Fitting a minibinder to an arginine-rich patch

Arginine, with its long stem and positively charged tip, is the signature residue of this site on a DUF3293 domain-containing protein from Castellaniella. Our starting point against this target is a helical minibinder of 94 residues.

Target sequence: MDDADIPLRQAYLDADYTVLANPPFTLRIGETSAELIRLYARLNCERCIYLSACNPRSRILRPAANARRTRALTAALARGGWNPIAGEGRDPRGRWPAEQSLLVPGLRIPEALALARRFGQNAFVAADHHGIPELVWVPRPGAGMHT

Starting binder: MDEEFEKAVDEFSKFLERLGEFDDPDDIVKAFDSLVKKNGLNDEQLFEVLKYIAKYYGDDLIGFMMELLEVLSKKKDPESKRYYRVLSEALKSL

Predicted starting complex, target first:
């Protein structure tokens, strides 16, 4: 990652990754989530992915476009047999607008990388059975995102 | 590739990249329909253009194609249903 990516990476590391479950809970990179571990037990899974289809390449789109993209990602996940839970990513410092997001119980990193690339995402969040969210950076062929 | 095919591929890829400029899904469908008619594409030719884009134009265009597919899935008119089928088949070929 070059110096141009440092502010972007820090924004992802600092973000609140809210899961709109009942009750809602928030994931933070590097912090164990007891709520996520309880969700795993309830759904009988041991991993999840948190990702967005909004604002590809960090370019802010109109709300209608981001809503269509979120529905498209949801439909793609449903065709793959996955059942996402609604989420919302937020920058707690207000530097980025809130983004519609999806928690996808059971989805594995290779499948998430493919979806993230297709929807132009820089990164997504993964958590294994320990319930500790980690940031996964999406590499791109020849792209300046990681030059 | 012939020059007419390459021109169509270029025009459709640019249309896909501009989907975010539309608020109204009906305007998306109208613009797509106009582009198909401008290029005089039948269903087989449209399939080949879309398949080429999906296969060779980079992963993020696939996301735009999935966005268009979702828009078309909400339309009930025969033309949109045909476009949905063609686009769906192009995406399945990946």

The structures and binding outcomes here all come from prediction, and none has been measured. Each variant is built on the best design so far and compared with it. Substitutions are always in the binder, and the residues they contact belong to the target.

What does p.Leu19Tyr + p.Gly20Ser + p.Ile28Gln + p.Glu67Tyr do? Leu19 hydrogen-bonds to Arg68 through its backbone, Gly20 grazes that area, and Ile28 rests against Arg68. Glu67 forms salt bridges with Arg68 and Arg69.

Result: Predicted binding is greatly reduced, and no reliable pose emerges. Losing Glu67's charge may contribute, but the four effects cannot be separated.

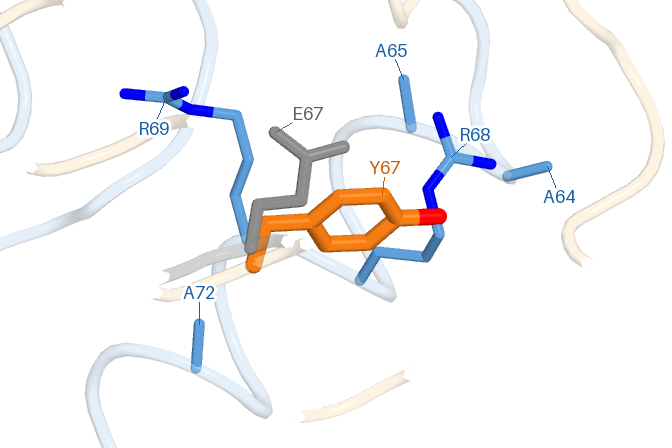
The p.Glu67Tyr substitution near target Arg68 and Arg69, overlaid on the earlier pose, with the old side chain gray, the new one orange and target residues blue. These views use one predicted model apiece and draw its polar contacts as dashes; the text follows the consensus of the predictions, so the two can differ.

How does p.Phe64Val fare? Phe64, in the binder's fourth helix, only brushes Arg69.

Result: Computed binding goes down. Valine makes the same faint contact, while binder Lys74 now lies near target Arg71. Removing the ring may shift the helix and bring these like charges together.

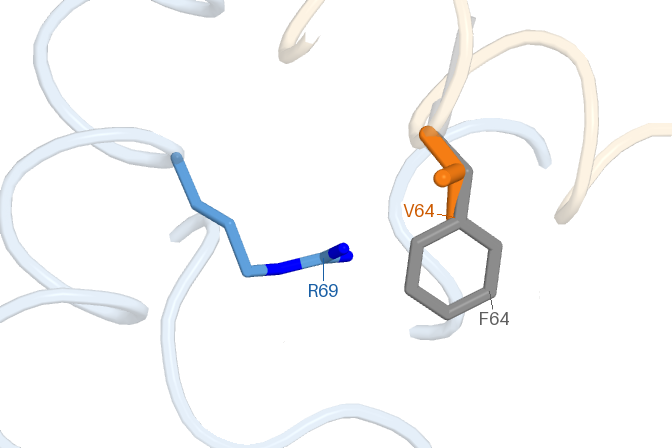
The p.Phe64Val substitution beside target Arg69.

What about p.Asp60Glu? Asp60, in the same helix, forms a salt bridge with Arg57 in a target loop.

Result: The modelled interaction gets stronger, and Glu60 is carried forward. It preserves the bridge and also lies against Gly120, probably because its extra methylene gives it more reach.

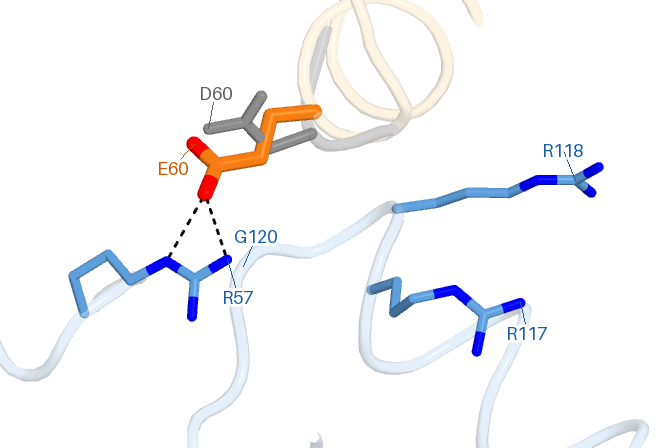
The p.Asp60Glu substitution with target Arg57, Arg117, Arg118 and Gly120.

What happens with p.Glu21Pro + p.Ile28Val + p.Glu60Arg + p.Leu69Met? Glu21 and Leu69 make marginal contact with Arg62 and Arg79, respectively. Ile28 meets Arg68, and Glu60 pairs with Arg57.

Result: The predicted effect is strongly negative, leaving the binder without a convincing placement. Arginine facing Arg57 and proline in the first helix are both plausible causes.

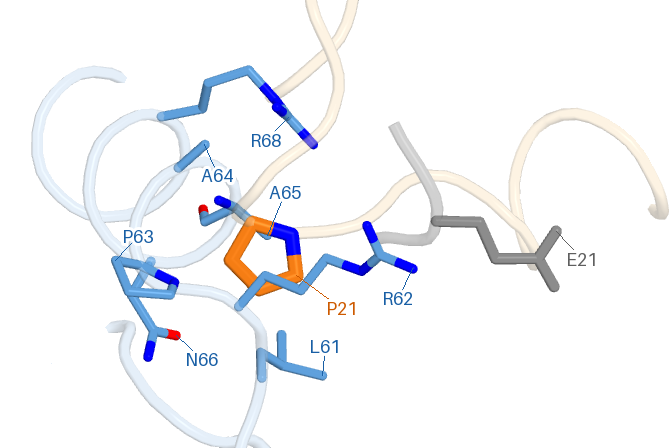
The p.Glu21Pro substitution near target Leu61, Arg62 and Arg68, overlaid on the earlier pose.

How does the binder respond to p.Ile28Val + p.Asp59Gly + p.Glu60Trp + p.Leu69Pro? Ile28, Glu60 and Leu69 start with the contacts just described. Asp59 lies against Arg117 and Arg118, forming a salt bridge with the former.

Result: Computed binding falls sharply, with no dependable pose. Two acids disappear, and glycine and proline may also destabilize the fourth helix.

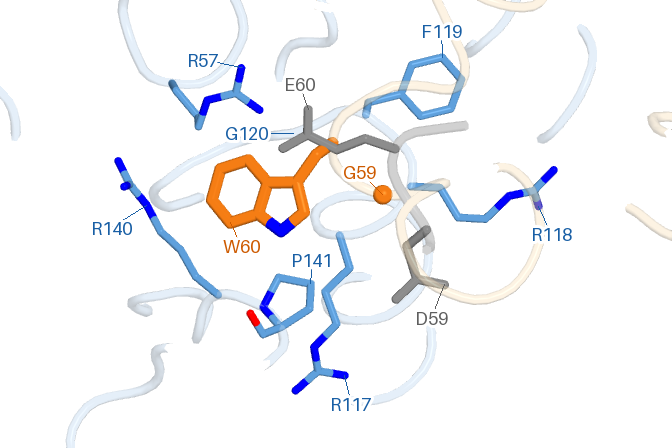
The p.Glu60Trp + p.Asp59Gly substitutions near target Arg57, Arg117 and Arg118.

What comes of p.Asp23Ser + p.Glu60Asp + p.Gly63Met + p.Phe64Met? Asp23, in a binder loop, pairs with Arg62, as Glu60 does with Arg57. Gly63 skims Arg118 and Phe119, and Phe64 skims Arg69.

Result: This set is predicted to be very damaging, and the binding arrangement becomes uncertain. Serine cannot supply Asp23's charge, and methionine may crowd the space at Gly63, though neither change is isolated.

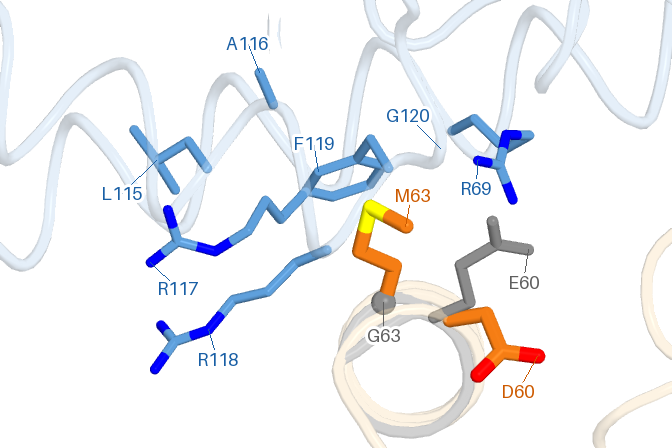
The p.Glu60Asp + p.Gly63Met substitutions near target Arg117, Arg118 and Phe119, overlaid on the earlier pose.

What is the effect of p.Gly20Ser + p.Met65Gln + p.Met66Leu + p.Glu70Asp? Gly20 lightly touches Arg62, Ala65 and Arg68, while Met65 has no lasting target contact. Met66 sits against Phe119. Glu70 meets Ala72 and forms a salt bridge with Arg71.

Result: Predicted binding is improved, and all four substitutions are kept. Ser20 now rests on Leu61, Leu66 and Asp70 preserve their predecessors' contacts, and Gln65 stays clear of the target. Binder Glu67 loses Arg68 but holds Arg69. The added Leu61 contact or leucine's fit against the aromatic ring might help, but the credit belongs to the group.

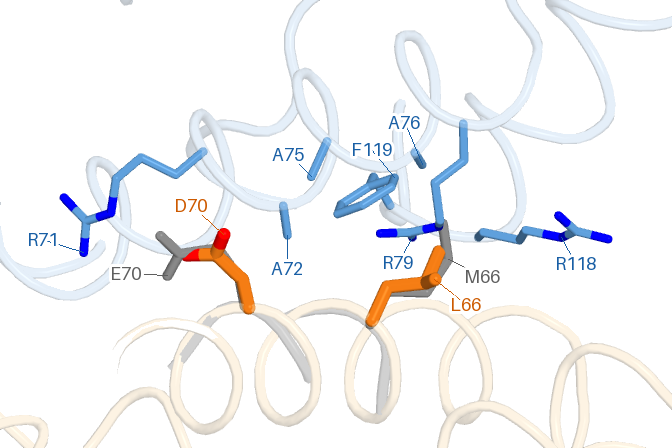
The p.Met66Leu + p.Glu70Asp substitutions near target Arg71, Ala72 and Phe119.

Where does p.Asp23Asn + p.Ile62Val + p.Leu66Met + p.Asp70Ser lead? Asp23 pairs with Arg62 and touches Ala64, while Asp70 pairs with Arg71 and touches Ala72. Ile62 leans on Arg118, and Leu66 on Phe119.

Result: The modelled interaction gets much weaker, and no trustworthy pose remains. Neutralizing two acids that face arginines is a likely reason, although the hydrophobic changes could also matter.

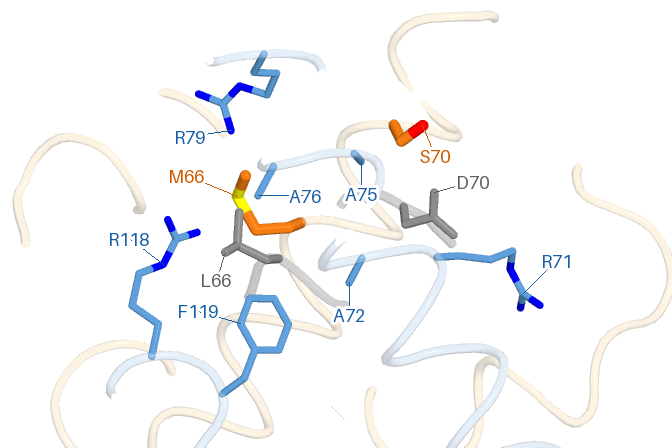
The p.Leu66Met + p.Asp70Ser substitutions near target Arg71, Ala72 and Phe119.

What does p.Phe64Tyr change? Phe64 still has only glancing contact with Arg69.

Result: Predicted binding is essentially unchanged, and Phe64 stays. Tyrosine touches Arg69 just as lightly. Together with the valine result, this suggests that the ring's bulk is useful, perhaps for supporting the binder's fold.

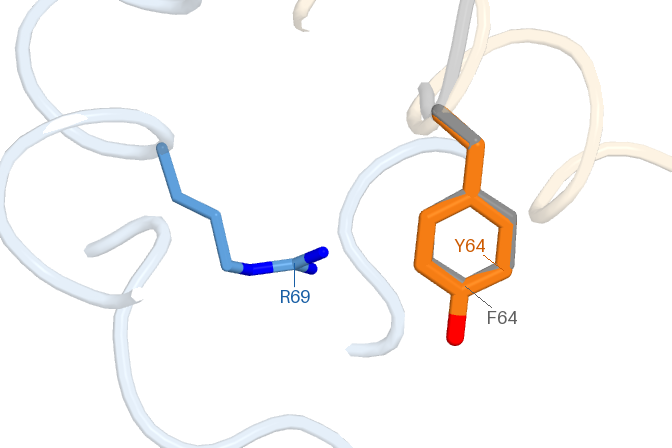
The p.Phe64Tyr substitution beside target Arg69.

How does p.Glu60Asp behave on its own? Glu60 bridges to Arg57 and contacts Gly120.

Result: The predicted effect is negative. Asp60 loses both partners and merely grazes Arg117 and Arg118, while binder Asp23 fits less closely against Arg62. Aspartate did reach Arg57 in the starting design, so the shorter acid seems able to make this bridge, but less dependably.

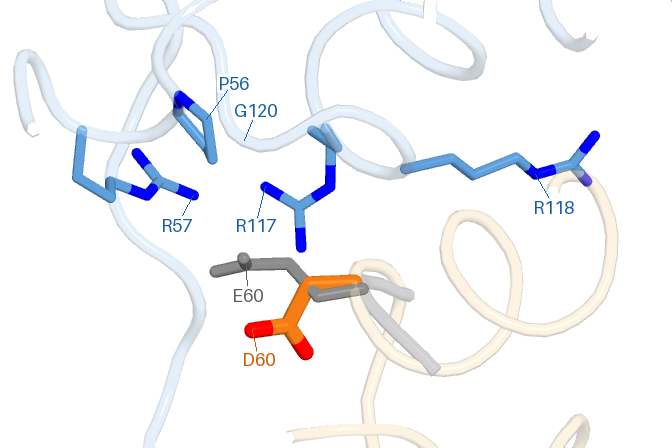
The p.Glu60Asp substitution with target Arg57, Arg117, Arg118 and Gly120.

And p.Glu60Arg alone? It replaces the same partner of Arg57 and Gly120.

Result: Computed binding goes down steeply. Arg60 finds no stable target contact, probably because the surrounding arginines repel it. Elsewhere on the binder, Asp59 trades Arg118 for Pro141, Asp23 loosens against Arg62, and Gly63 gains a backbone hydrogen bond with Arg118.

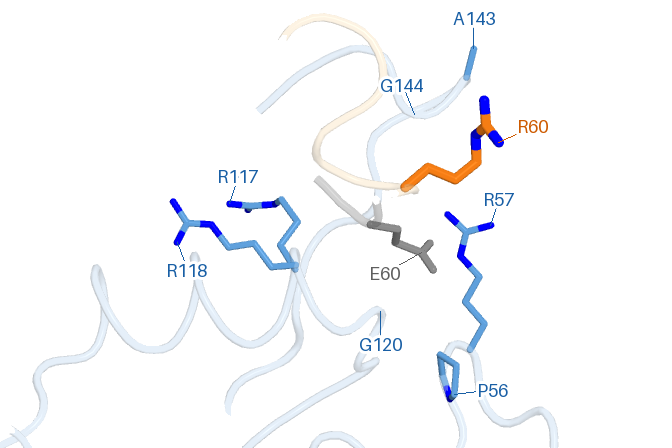
The p.Glu60Arg substitution with target Arg57, Arg117, Arg118 and Gly120.

What follows from p.Ser20Thr? Ser20, in the first helix, sits against Leu61.

Result: Threonine is predicted to be tolerated, with no clear gain, so Ser20 remains. The Leu61 contact persists, suggesting room for an extra methyl group but little use for it.

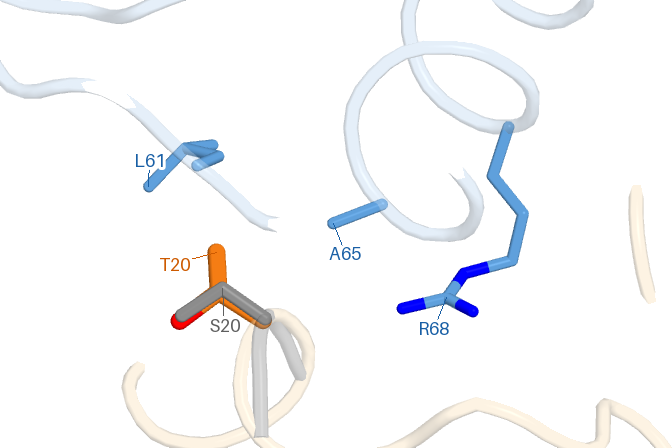
The p.Ser20Thr substitution with target Leu61, Ala65 and Arg68.

How does p.Ser20Trp + p.Asp23Tyr + p.Ile28Tyr + p.Glu67Phe turn out? Ser20 touches Leu61 and Ile28 touches Arg68. Asp23 and Glu67 form salt bridges with Arg62 and Arg69, respectively.

Result: Predicted binding is severely reduced, with no credible docking arrangement. Aromatic rings can stack against arginine, but here they may crowd the interface while removing two charge pairs.

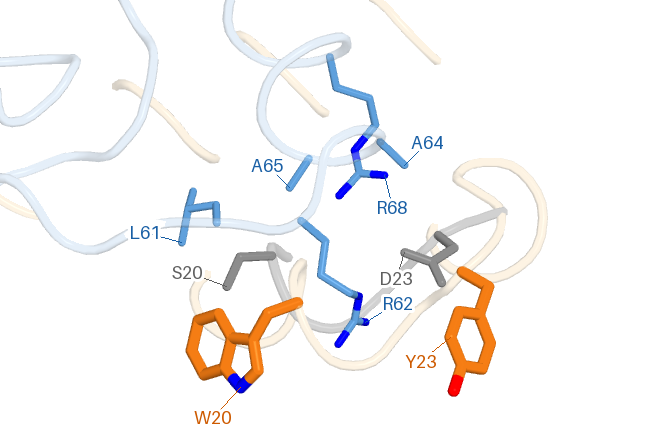
The p.Ser20Trp + p.Asp23Tyr substitutions near target Leu61, Arg62 and Ala64, overlaid on the earlier pose.

What does p.Glu60Gln + p.Gly63Lys + p.Glu67Gln + p.Asp70Tyr bring? The three acids pair with Arg57, Arg69 and Arg71, in that order, and Gly63 brushes Arg118 and Phe119.

Result: The modelled interaction is far weaker, and the binder's position cannot be trusted. Removing three negative charges and adding a positive one probably spoils the fourth helix's match to this basic surface.

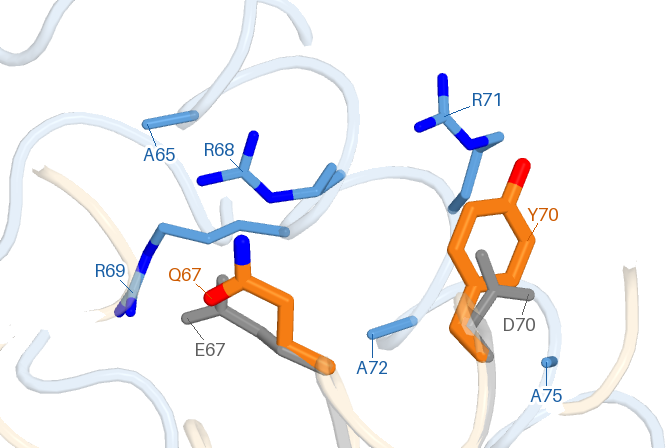
The p.Asp70Tyr + p.Glu67Gln substitutions near target Arg68, Arg69 and Arg71, overlaid on the earlier pose.

What happens with p.Asp23Lys? Asp23 lies against Arg62 and Ala64, with a salt bridge to the arginine.

Result: This single substitution is predicted to be highly damaging, and no reliable pose survives. Lysine presumably turns attraction to Arg62 into repulsion. Every variant that removes this acid fares badly, though only this one changes it alone.

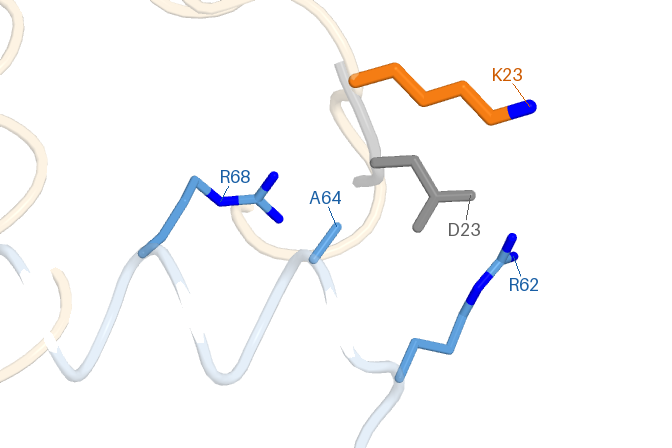
The p.Asp23Lys substitution with target Arg62, Ala64 and Arg68.

The best design overall carries p.Gly20Ser + p.Asp60Glu + p.Met65Gln + p.Met66Leu + p.Glu70Asp. Its predicted binding is much better than the starting design's, and its interface is modelled with confidence.

Final binder: MDEEFEKAVDEFSKFLERLSEFDDPDDIVKAFDSLVKKNGLNDEQLFEVLKYIAKYYGDELIGFQLELLDVLSKKKDPESKRYYRVLSEALKSL

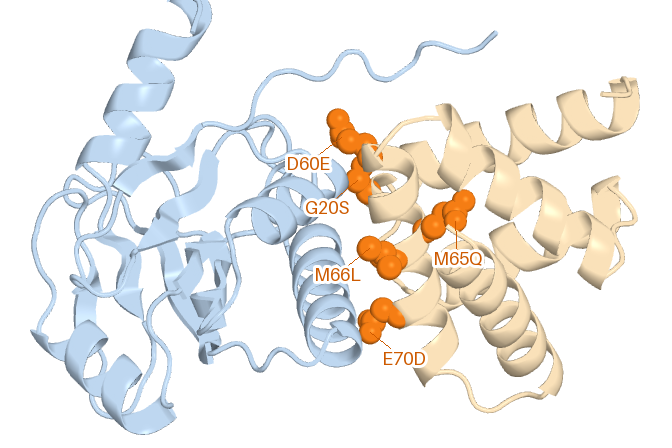
The final complex, with the target pale blue, the binder pale orange and side chains that differ from the start as orange spheres.

For this target, the predictions favor acids placed to meet its arginines. Single substitutions make the clearest case for binder Asp23 opposite Arg62 and for Glu60, in preference to aspartate, opposite Arg57 and Gly120. Binder Glu67 and Asp70 pair with Arg69 and Arg71, and Asp59 lies against Arg117 and Arg118, though these acids were only changed in groups.

Hydrophobic contacts, also untested individually, accompany the charges: binder Ile28 on Arg68, Ile62 on Arg118 and Leu66 on Phe119. The backbone of binder Leu19, Glu21 and Phe22 hydrogen-bonds to Arg68 and Arg62. Serine or threonine suits binder position 20 beside target Leu61, and an aromatic ring suits position 64. Above all, the predictions argue against positive charge at binder positions 23 and 60, and against stripping several acids from the interface at once.